Interviewer: The target is a class II aldolase/adducin domain protein from Bacilli, possibly a single domain of it: MLYESERKDLCTVVKTMFDRFETNAAGGNVSVRINDDHIIMTPTLMSQQKLCDLTPYDILVVTMDEEIVEGDGKLTREINMHMACYKQNKKIGCVIHAHPRDSLFLQH

The starting design is a 64-residue minibinder: MDVDIYVNDRGTVVVEVDGKRVEVPPGDDRREVDPEDGPFIVFVENRRRDSRFPYSVVIAKFRN

Co-folded model of the target and the binder:
């Protein structure tokens, strides 16, 4: 398994963030720069899969040309935004994209 | 990394990253906060006035 340690770490980070976002965010995707050639990234969650239930096999290894090298799952359309960040600024090592929920429906 | 993202009861998108707070009220299409010495860049869209599903947040964190 490519980048097994890094993919395990991403699962842990995403689980922690999902616990924080559960009341306020509808979902999202997270990626990490590994080297000049690859990022690792959460898959699209358009099925019953939850961010807190990911395994390392779910984390995709993706080239800078948006091609999957390894991992089960489907690339999100939002990968373009992640890649734009990484290509625009080499200091960027992690990108988080989230869609917060409207709190007006959660009034007490 | 300590991240919290939510929309308050006034429709303001609030992003808190490692003790820094960014607030973007309804009607702002995009806001970027470039850290002078900070570890991240934040892009927020709050199009609540223009759409029922208007919220997007991107956080780009620098490597150490």
């Amino acid at each position: 398994m490519l980048y097994e340690s890094e993919r395990k770490d991403l699962c842990t980070v995403v689980k922690t963030m999902f616990d924080r976002f559960e009341t306020n965010a509808a979902g999202g995707n997270v990626s990490v720069r590994i080297n000049d050639d690859h990022i690792i990234m959460t898959p699209t969650l358009m099925s019953q899969q939850k961010l807190c239930d990911l395994t390392p096999y779910d984390i995709l290894v993706v080239t800078m040309d948006e091609e999957i090298v390894e991992g089960d799952g489907k690339l999100t359309r939002e990968i373009n935004m992640h890649m734009a960040c990484y290509k625009q600024n080499k200091k960027i090592g992690c990108v988080i994209h989230a869609h917060p929920r409207d709190s007006l429906f959660l009034q007490h | 990394m300590d991240v919290d993202i939510y929309v308050n009861d006034r429709g303001t998108v609030v992003v808190e990253v490692d003790g820094k707070r960014v607030e973007v009220p309804p009607g702002d299409d995009r806001r970027e906060v470039d850290p002078e010495d900070g570890p991240f860049i934040v892009f927020v869209e709050n199009r609540r006035r223009d759409s029922r599903f208007p919220y997007s947040v991107v956080i780009a964190k620098f490597r150490n």

Where do they meet?

Designer: All structures and outcomes here are model predictions, not experimental results. The binder's sixth strand pairs through its backbone with the target strand running from G93 to A98. The binder's first strand rests against target F21, N24 and P100.

Interviewer: Should I expect I59T in the binder to boost binding?

Designer: No, expect a steep decline. Binder I59 sits midway along the sixth strand, sharing backbone hydrogen bonding with target I96, and the mutant has no reliable bound arrangement. Threonine offers the same backbone, so its smaller, more polar side chain is the likely problem.

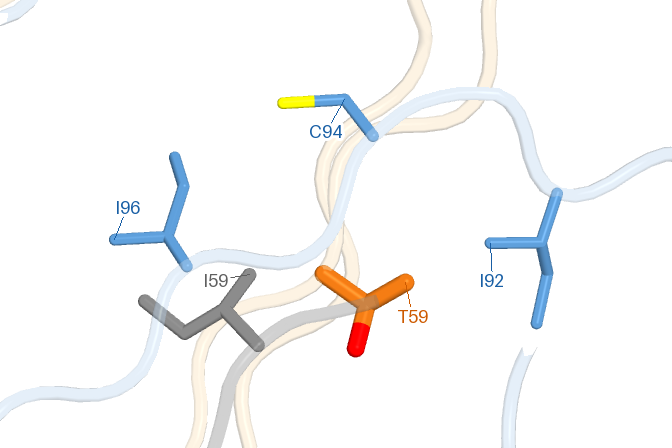
Binder I59T near target I92, C94 and I96, with the old side chain gray, the new one orange and target residues blue. In every panel, a dashed line is a polar contact in that particular model; some don't hold up in repeat predictions, and the text doesn't count them.

Interviewer: Is N8Q with V13A an upgrade?

Designer: No, a predicted downgrade. These positions, in the binder's first and second strands, make no lasting target contact before or after. Yet binder V3 and I5 leave target F21, and binder Y6 leaves target N24. The changes may shift the first strand indirectly, though neither can be blamed alone.

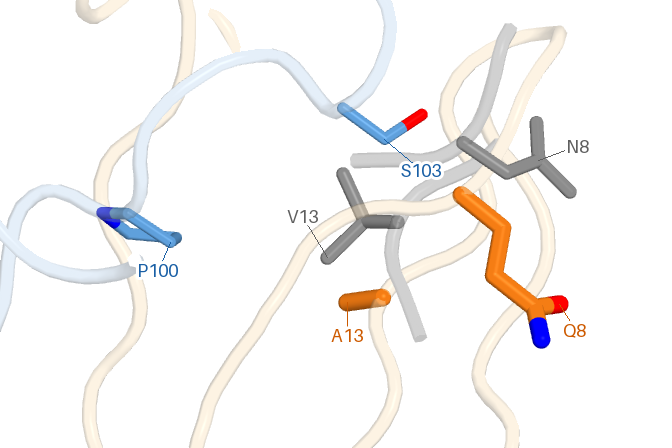
Binder N8Q and V13A, with target P100 and S103.

Interviewer: How would binding shift if the binder took on Y6S and D9F?

Designer: It is not expected to shift. Serine gives up the first strand's packing against target N24, while loop residue F9 gains a backbone hydrogen bond to target S103. Contacts around target D102 also rearrange, and the gains and losses may cancel.

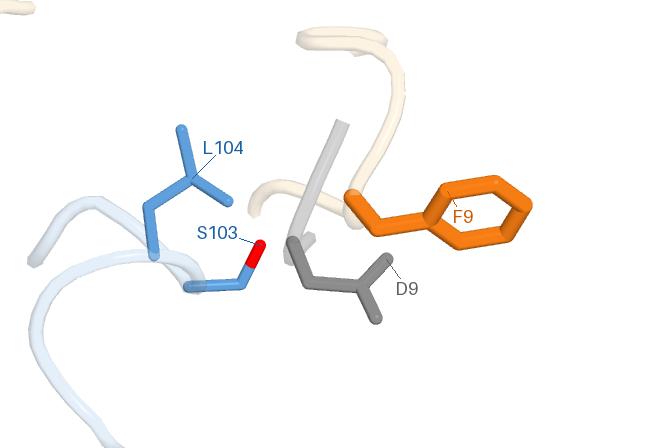
Binder D9F beside target S103 and L104.

Interviewer: Does the K61R mutant represent an improvement?

Designer: No, predicted binding is neither better nor worse. Either residue pairs the sixth strand with target G93 and C94 through backbone atoms, which probably explains why exchanging long, positive side chains matters little. The starting sequence remains the working design.

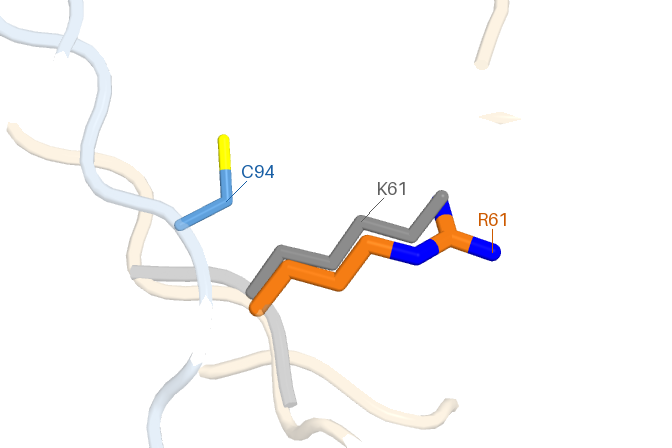
Binder K61R beside target C94.

Interviewer: Where does the V7I mutant stand relative to the working design?

Designer: Ahead in the predictions, so V7I is carried forward. In the first strand, valine rests on target P100. Isoleucine, one carbon larger and equally suited to a strand, also reaches target D102. Elsewhere, binder M1 gains target V13 and C94, and binder V3 gains target M17, although binder R48 loses its salt bridge to target D102. The benefit may come from this broader resettling.

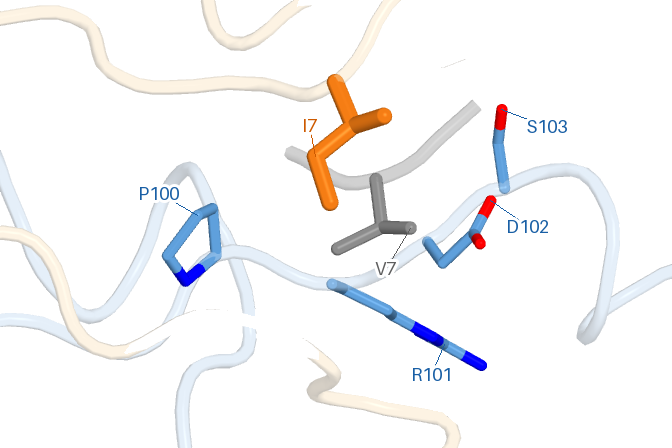
Binder V7I beside target P100, R101, D102 and S103.

Interviewer: How's binding affected by M1W with D2Q?

Designer: Negatively, the model predicts. At the binder's N-terminus, tryptophan meets target V13, C94 and I96 just as methionine does, while glutamine loses aspartate's glancing contact with target R20. A rigid ring may fit less comfortably than flexible methionine, but the contacts do not settle the cause.

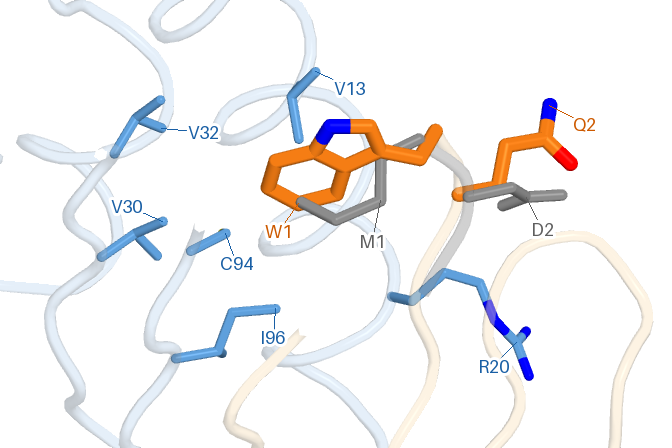
Binder M1W and D2Q, with target residues including V13, R20, C94 and I96.

Interviewer: Should I expect D2N with A60L to boost binding?

Designer: Yes, a boost is predicted, and both join the working design. In the sixth strand, alanine touches target I92, whereas leucine reaches target C85 and V95. Asparagine at position 2 lets go of target R20. Filling a largely nonpolar patch is a plausible explanation, but the changes come together, and new hydrogen bonds to target H99 and S103 appear elsewhere.

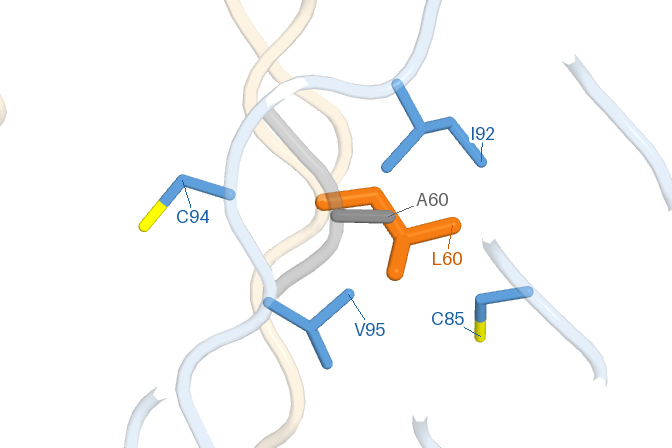
Binder A60L beside target C85, I92, C94 and V95.

Interviewer: Is I7V with D50S an upgrade?

Designer: No, more of a sidegrade in the model. Valine keeps target P100 and the backbone hydrogen bond to S103, but loses R101 and D102. Serine drops a faint loop contact with target F105. Isoleucine's extra reach seems dispensable here, unless D50S compensates.

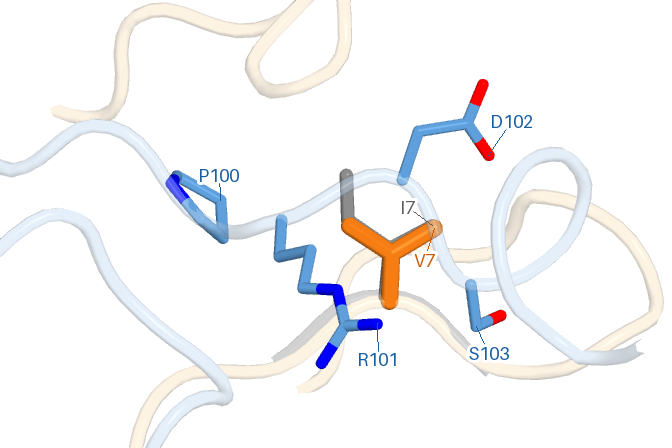
Binder I7V beside target P100, R101, D102 and S103.

Interviewer: How would binding shift with V3A and F53W?

Designer: It is predicted to weaken. First-strand V3 nestles against target M17 and I96, which alanine only grazes. In the loop before the sixth strand, tryptophan keeps phenylalanine's target partners: T23, N24, H99, P100 and R101. That points toward lost packing at position 3, without clearing F53W.

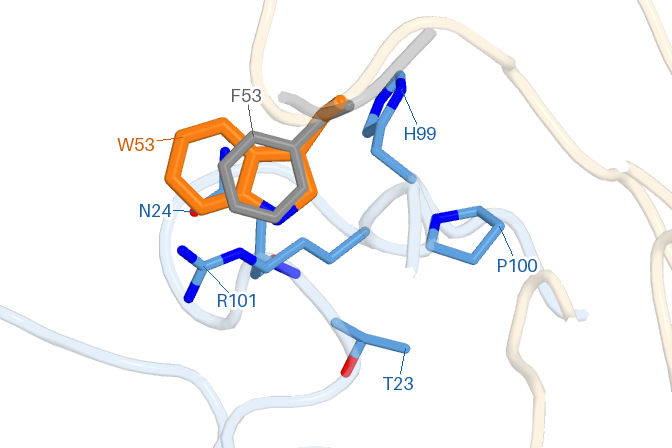
Binder F53W among target T23, N24, H99, P100 and R101.

Interviewer: Does the I7Q mutant improve binding?

Designer: No, computed binding is about the same. Glutamine gives up the packing on target P100 through D102 and merely brushes S103. Binder M1, D4 and I5 pick up target I96, R20 and F21 respectively, which may offset the loss.

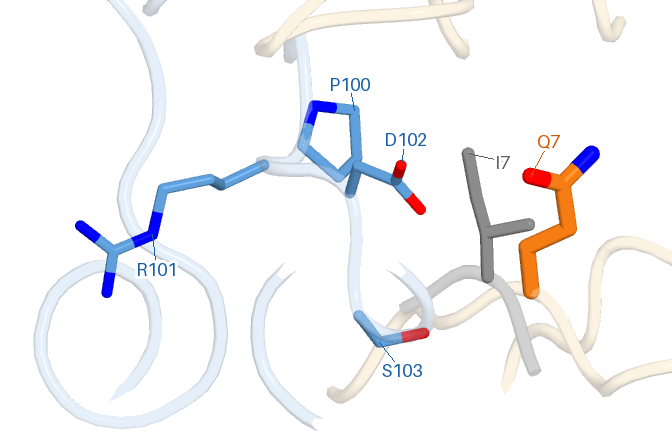
Binder I7Q with target P100, R101, D102 and S103.

Interviewer: Where does the mutant with V3W and R52Y stand?

Designer: Far behind the working design in predicted binding. Binder loop residue R52 lies against target R101 and F105 and pairs its backbone with that of D102, while tyrosine holds none of these. Tryptophan still meets target M17 and I96, but binder M1 loses target C94. Loop detachment, crowding at position 3, or both could be responsible.

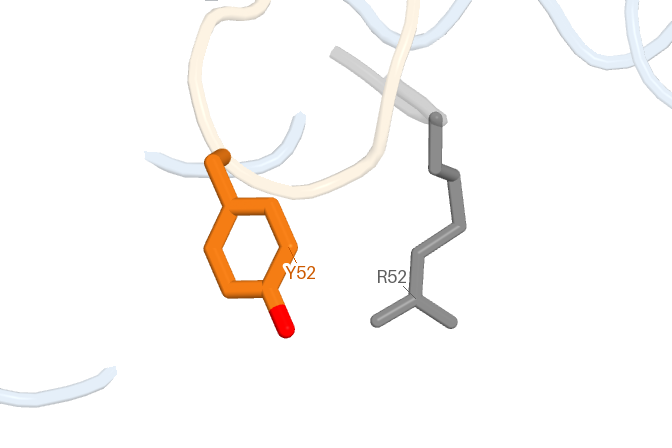
Binder R52Y, with the old binder laid onto the new pose and no target residue close enough to draw.

Interviewer: How's binding affected by L60E?

Designer: It isn't, really, according to the prediction. Glutamate keeps target C85 and trades V95 for I92. Its side-chain carbons may supply enough packing while the charged tip stays exposed to water.

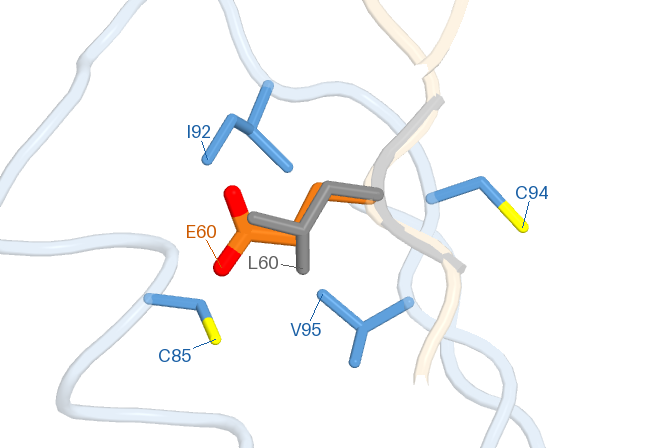
Binder L60E beside target C85, I92, C94 and V95.

Interviewer: Should I expect L60I to boost binding?

Designer: No, expect no change. Isoleucine also settles against target C85 and I92. Leucine, glutamate and isoleucine all reach target C85, so reach may count for more than exact chemistry here. The working design keeps leucine.

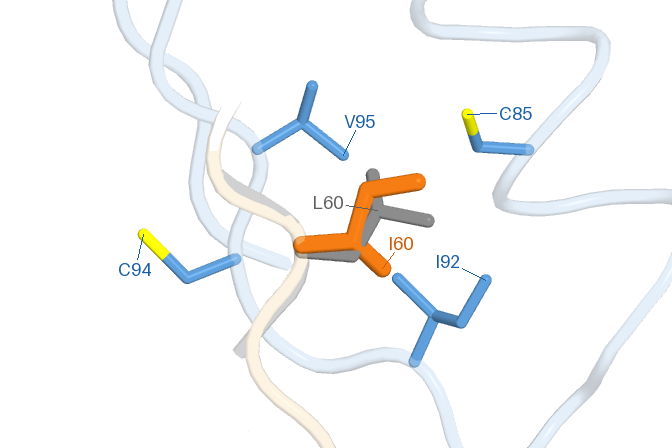
Binder L60I beside target C85, I92, C94 and V95.

Interviewer: Is F53E an upgrade?

Designer: No, a modelled downgrade. The phenyl ring spans target T23, N24 and H99 through R101, whereas glutamate finds no stable partner, even with positive target R101 in the area. Binder R52 also loses its backbone pairing with target D102. This surface appears to favor a broad ring over a complementary charge.

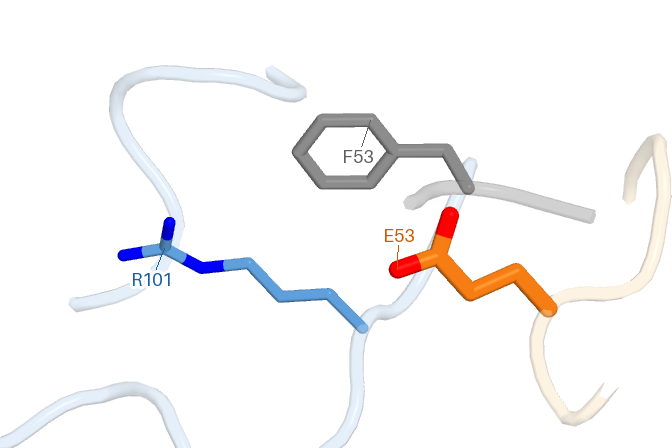
Binder F53E and target R101, with the old binder laid onto the new pose.

Interviewer: How would binding shift if the binder took on Y55Q?

Designer: It is expected to weaken sharply. Binder Y55 begins the sixth strand with a backbone hydrogen bond to target H99, and the mutant cannot be placed on the target with confidence. That bond alone does not explain the result, since glutamine could make it too. The ring may help hold the strand in shape.

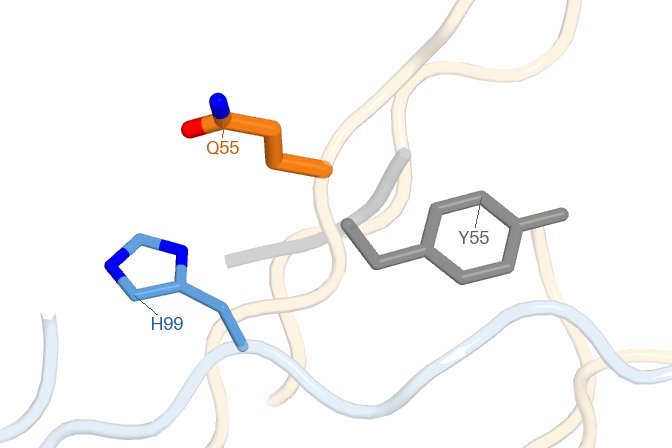
Binder Y55Q and target H99, with the mutant laid onto the earlier design's pose.

Interviewer: Does I7V with D9S represent an improvement?

Designer: No, modelled binding is neither better nor worse. Valine again retains target P100 and S103 while losing R101 and D102. Binder D9 only skims target S103 and L104, and serine still skims L104, so little seems at stake in that loop.

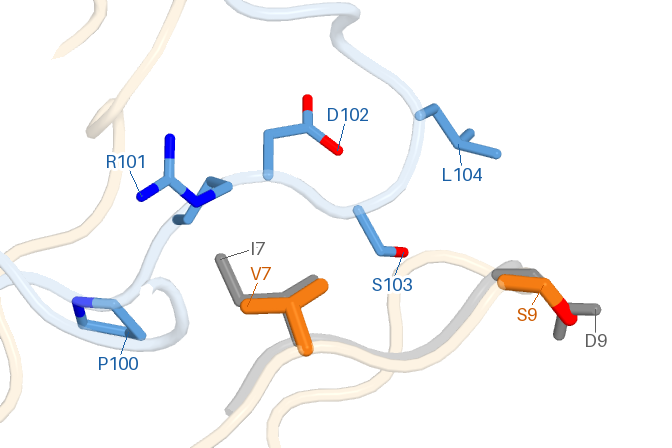
Binder I7V and D9S along target P100 through L104.

Interviewer: Where does V3H stand relative to the working design?

Designer: Behind it, by prediction. Histidine keeps target M17 but swaps I96 for target V13, and binder M1 loses its hold on target V13 and C94. A larger, polar ring probably suits this greasy patch poorly and displaces the binder's methionine.

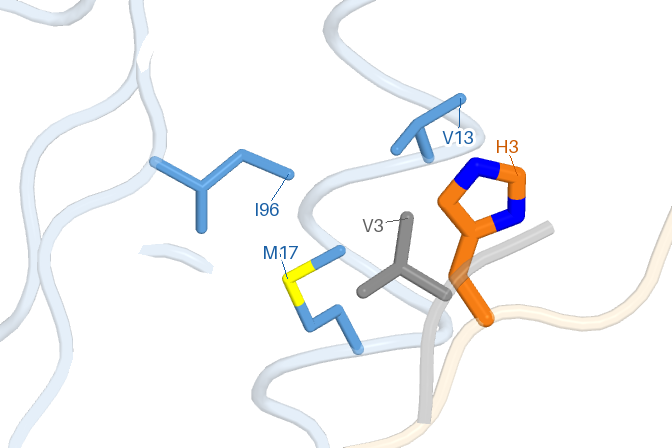
Binder V3H beside target V13, M17 and I96.

Interviewer: How's binding affected by V3I?

Designer: Hardly at all, in the model. Isoleucine preserves valine's contacts with target M17 and I96, consistent with a patch that accepts branched, nonpolar side chains of moderate size. Valine stays.

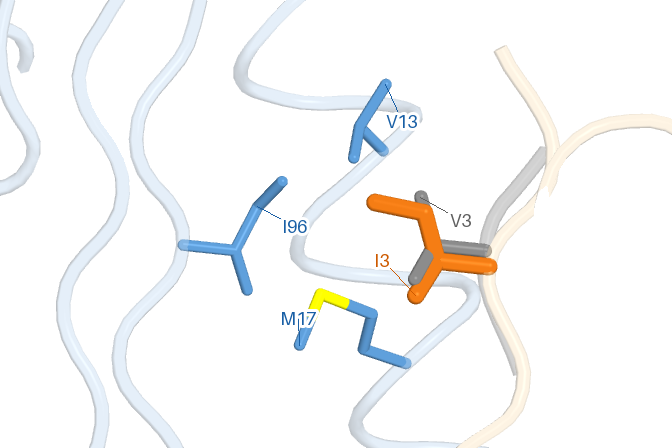
Binder V3I beside target V13, M17 and I96.

Interviewer: Should I expect N8D with E32R to boost binding?

Designer: Yes, a boost is predicted, and both changes are kept. First-strand N8 grazes target S103, while aspartate has no lasting contact. Position 32, in the binder's fourth strand, has none either way. Binder R52 no longer sits close to the like charge of target R101, so eased repulsion may help, but the contacts offer no direct explanation or way to divide the credit.

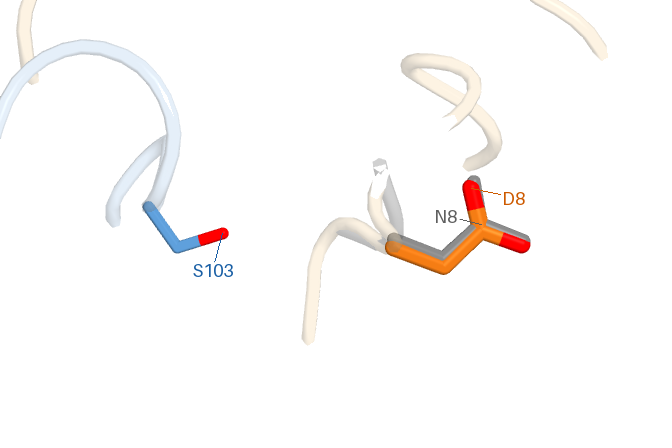
Binder N8D with target S103.

Interviewer: Which design comes out best overall?

Designer: The one carrying D2N, V7I, N8D, E32R and A60L, predicted to bind far better than the start: MNVDIYIDDRGTVVVEVDGKRVEVPPGDDRRRVDPEDGPFIVFVENRRRDSRFPYSVVILKFRN

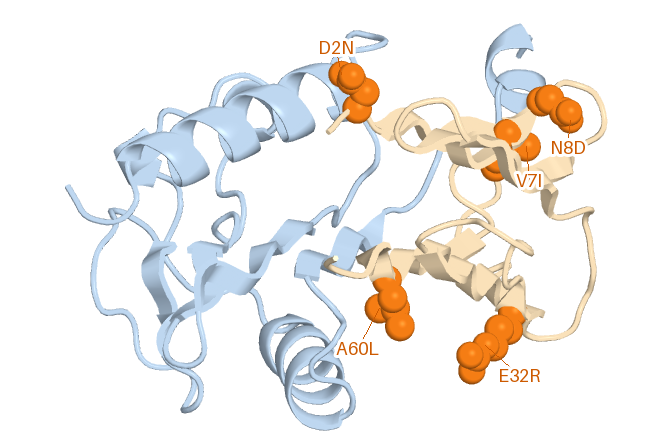
The whole final complex, with the target pale blue, the binder pale orange and side chains that differ from the start as orange spheres.

Interviewer: What does this target want from a binder?

Designer: The predictions favor a strand, binder Y55 through K61, whose backbone bonds along target G93 through H99, with V58 against target M81 and H97 and F62 against target K91 and I92. Side chains matter even where the bonds involve backbone, so keep aromatic Y55 and nonpolar I59. Binder position 60 accepts leucine, isoleucine or glutamate, all reaching target C85, and position 61 accepts lysine or arginine.

Beside that strand, they favor valine or isoleucine at binder position 3, against target M17 and I96, and an aromatic ring at position 53, across target N24, H99 and R101. Binder M1 and R52 look worth keeping, though each is only replaced alongside another change. Position 7 is more forgiving: isoleucine helps at first, but valine and glutamine are tolerated in a later working design. Changes outside the contact surface can count too, as N8D with E32R suggests.

The predictions argue against smaller polar replacements at binder positions 53, 55 and 59, against histidine at position 3 and, less certainly, against making that residue very small or very bulky.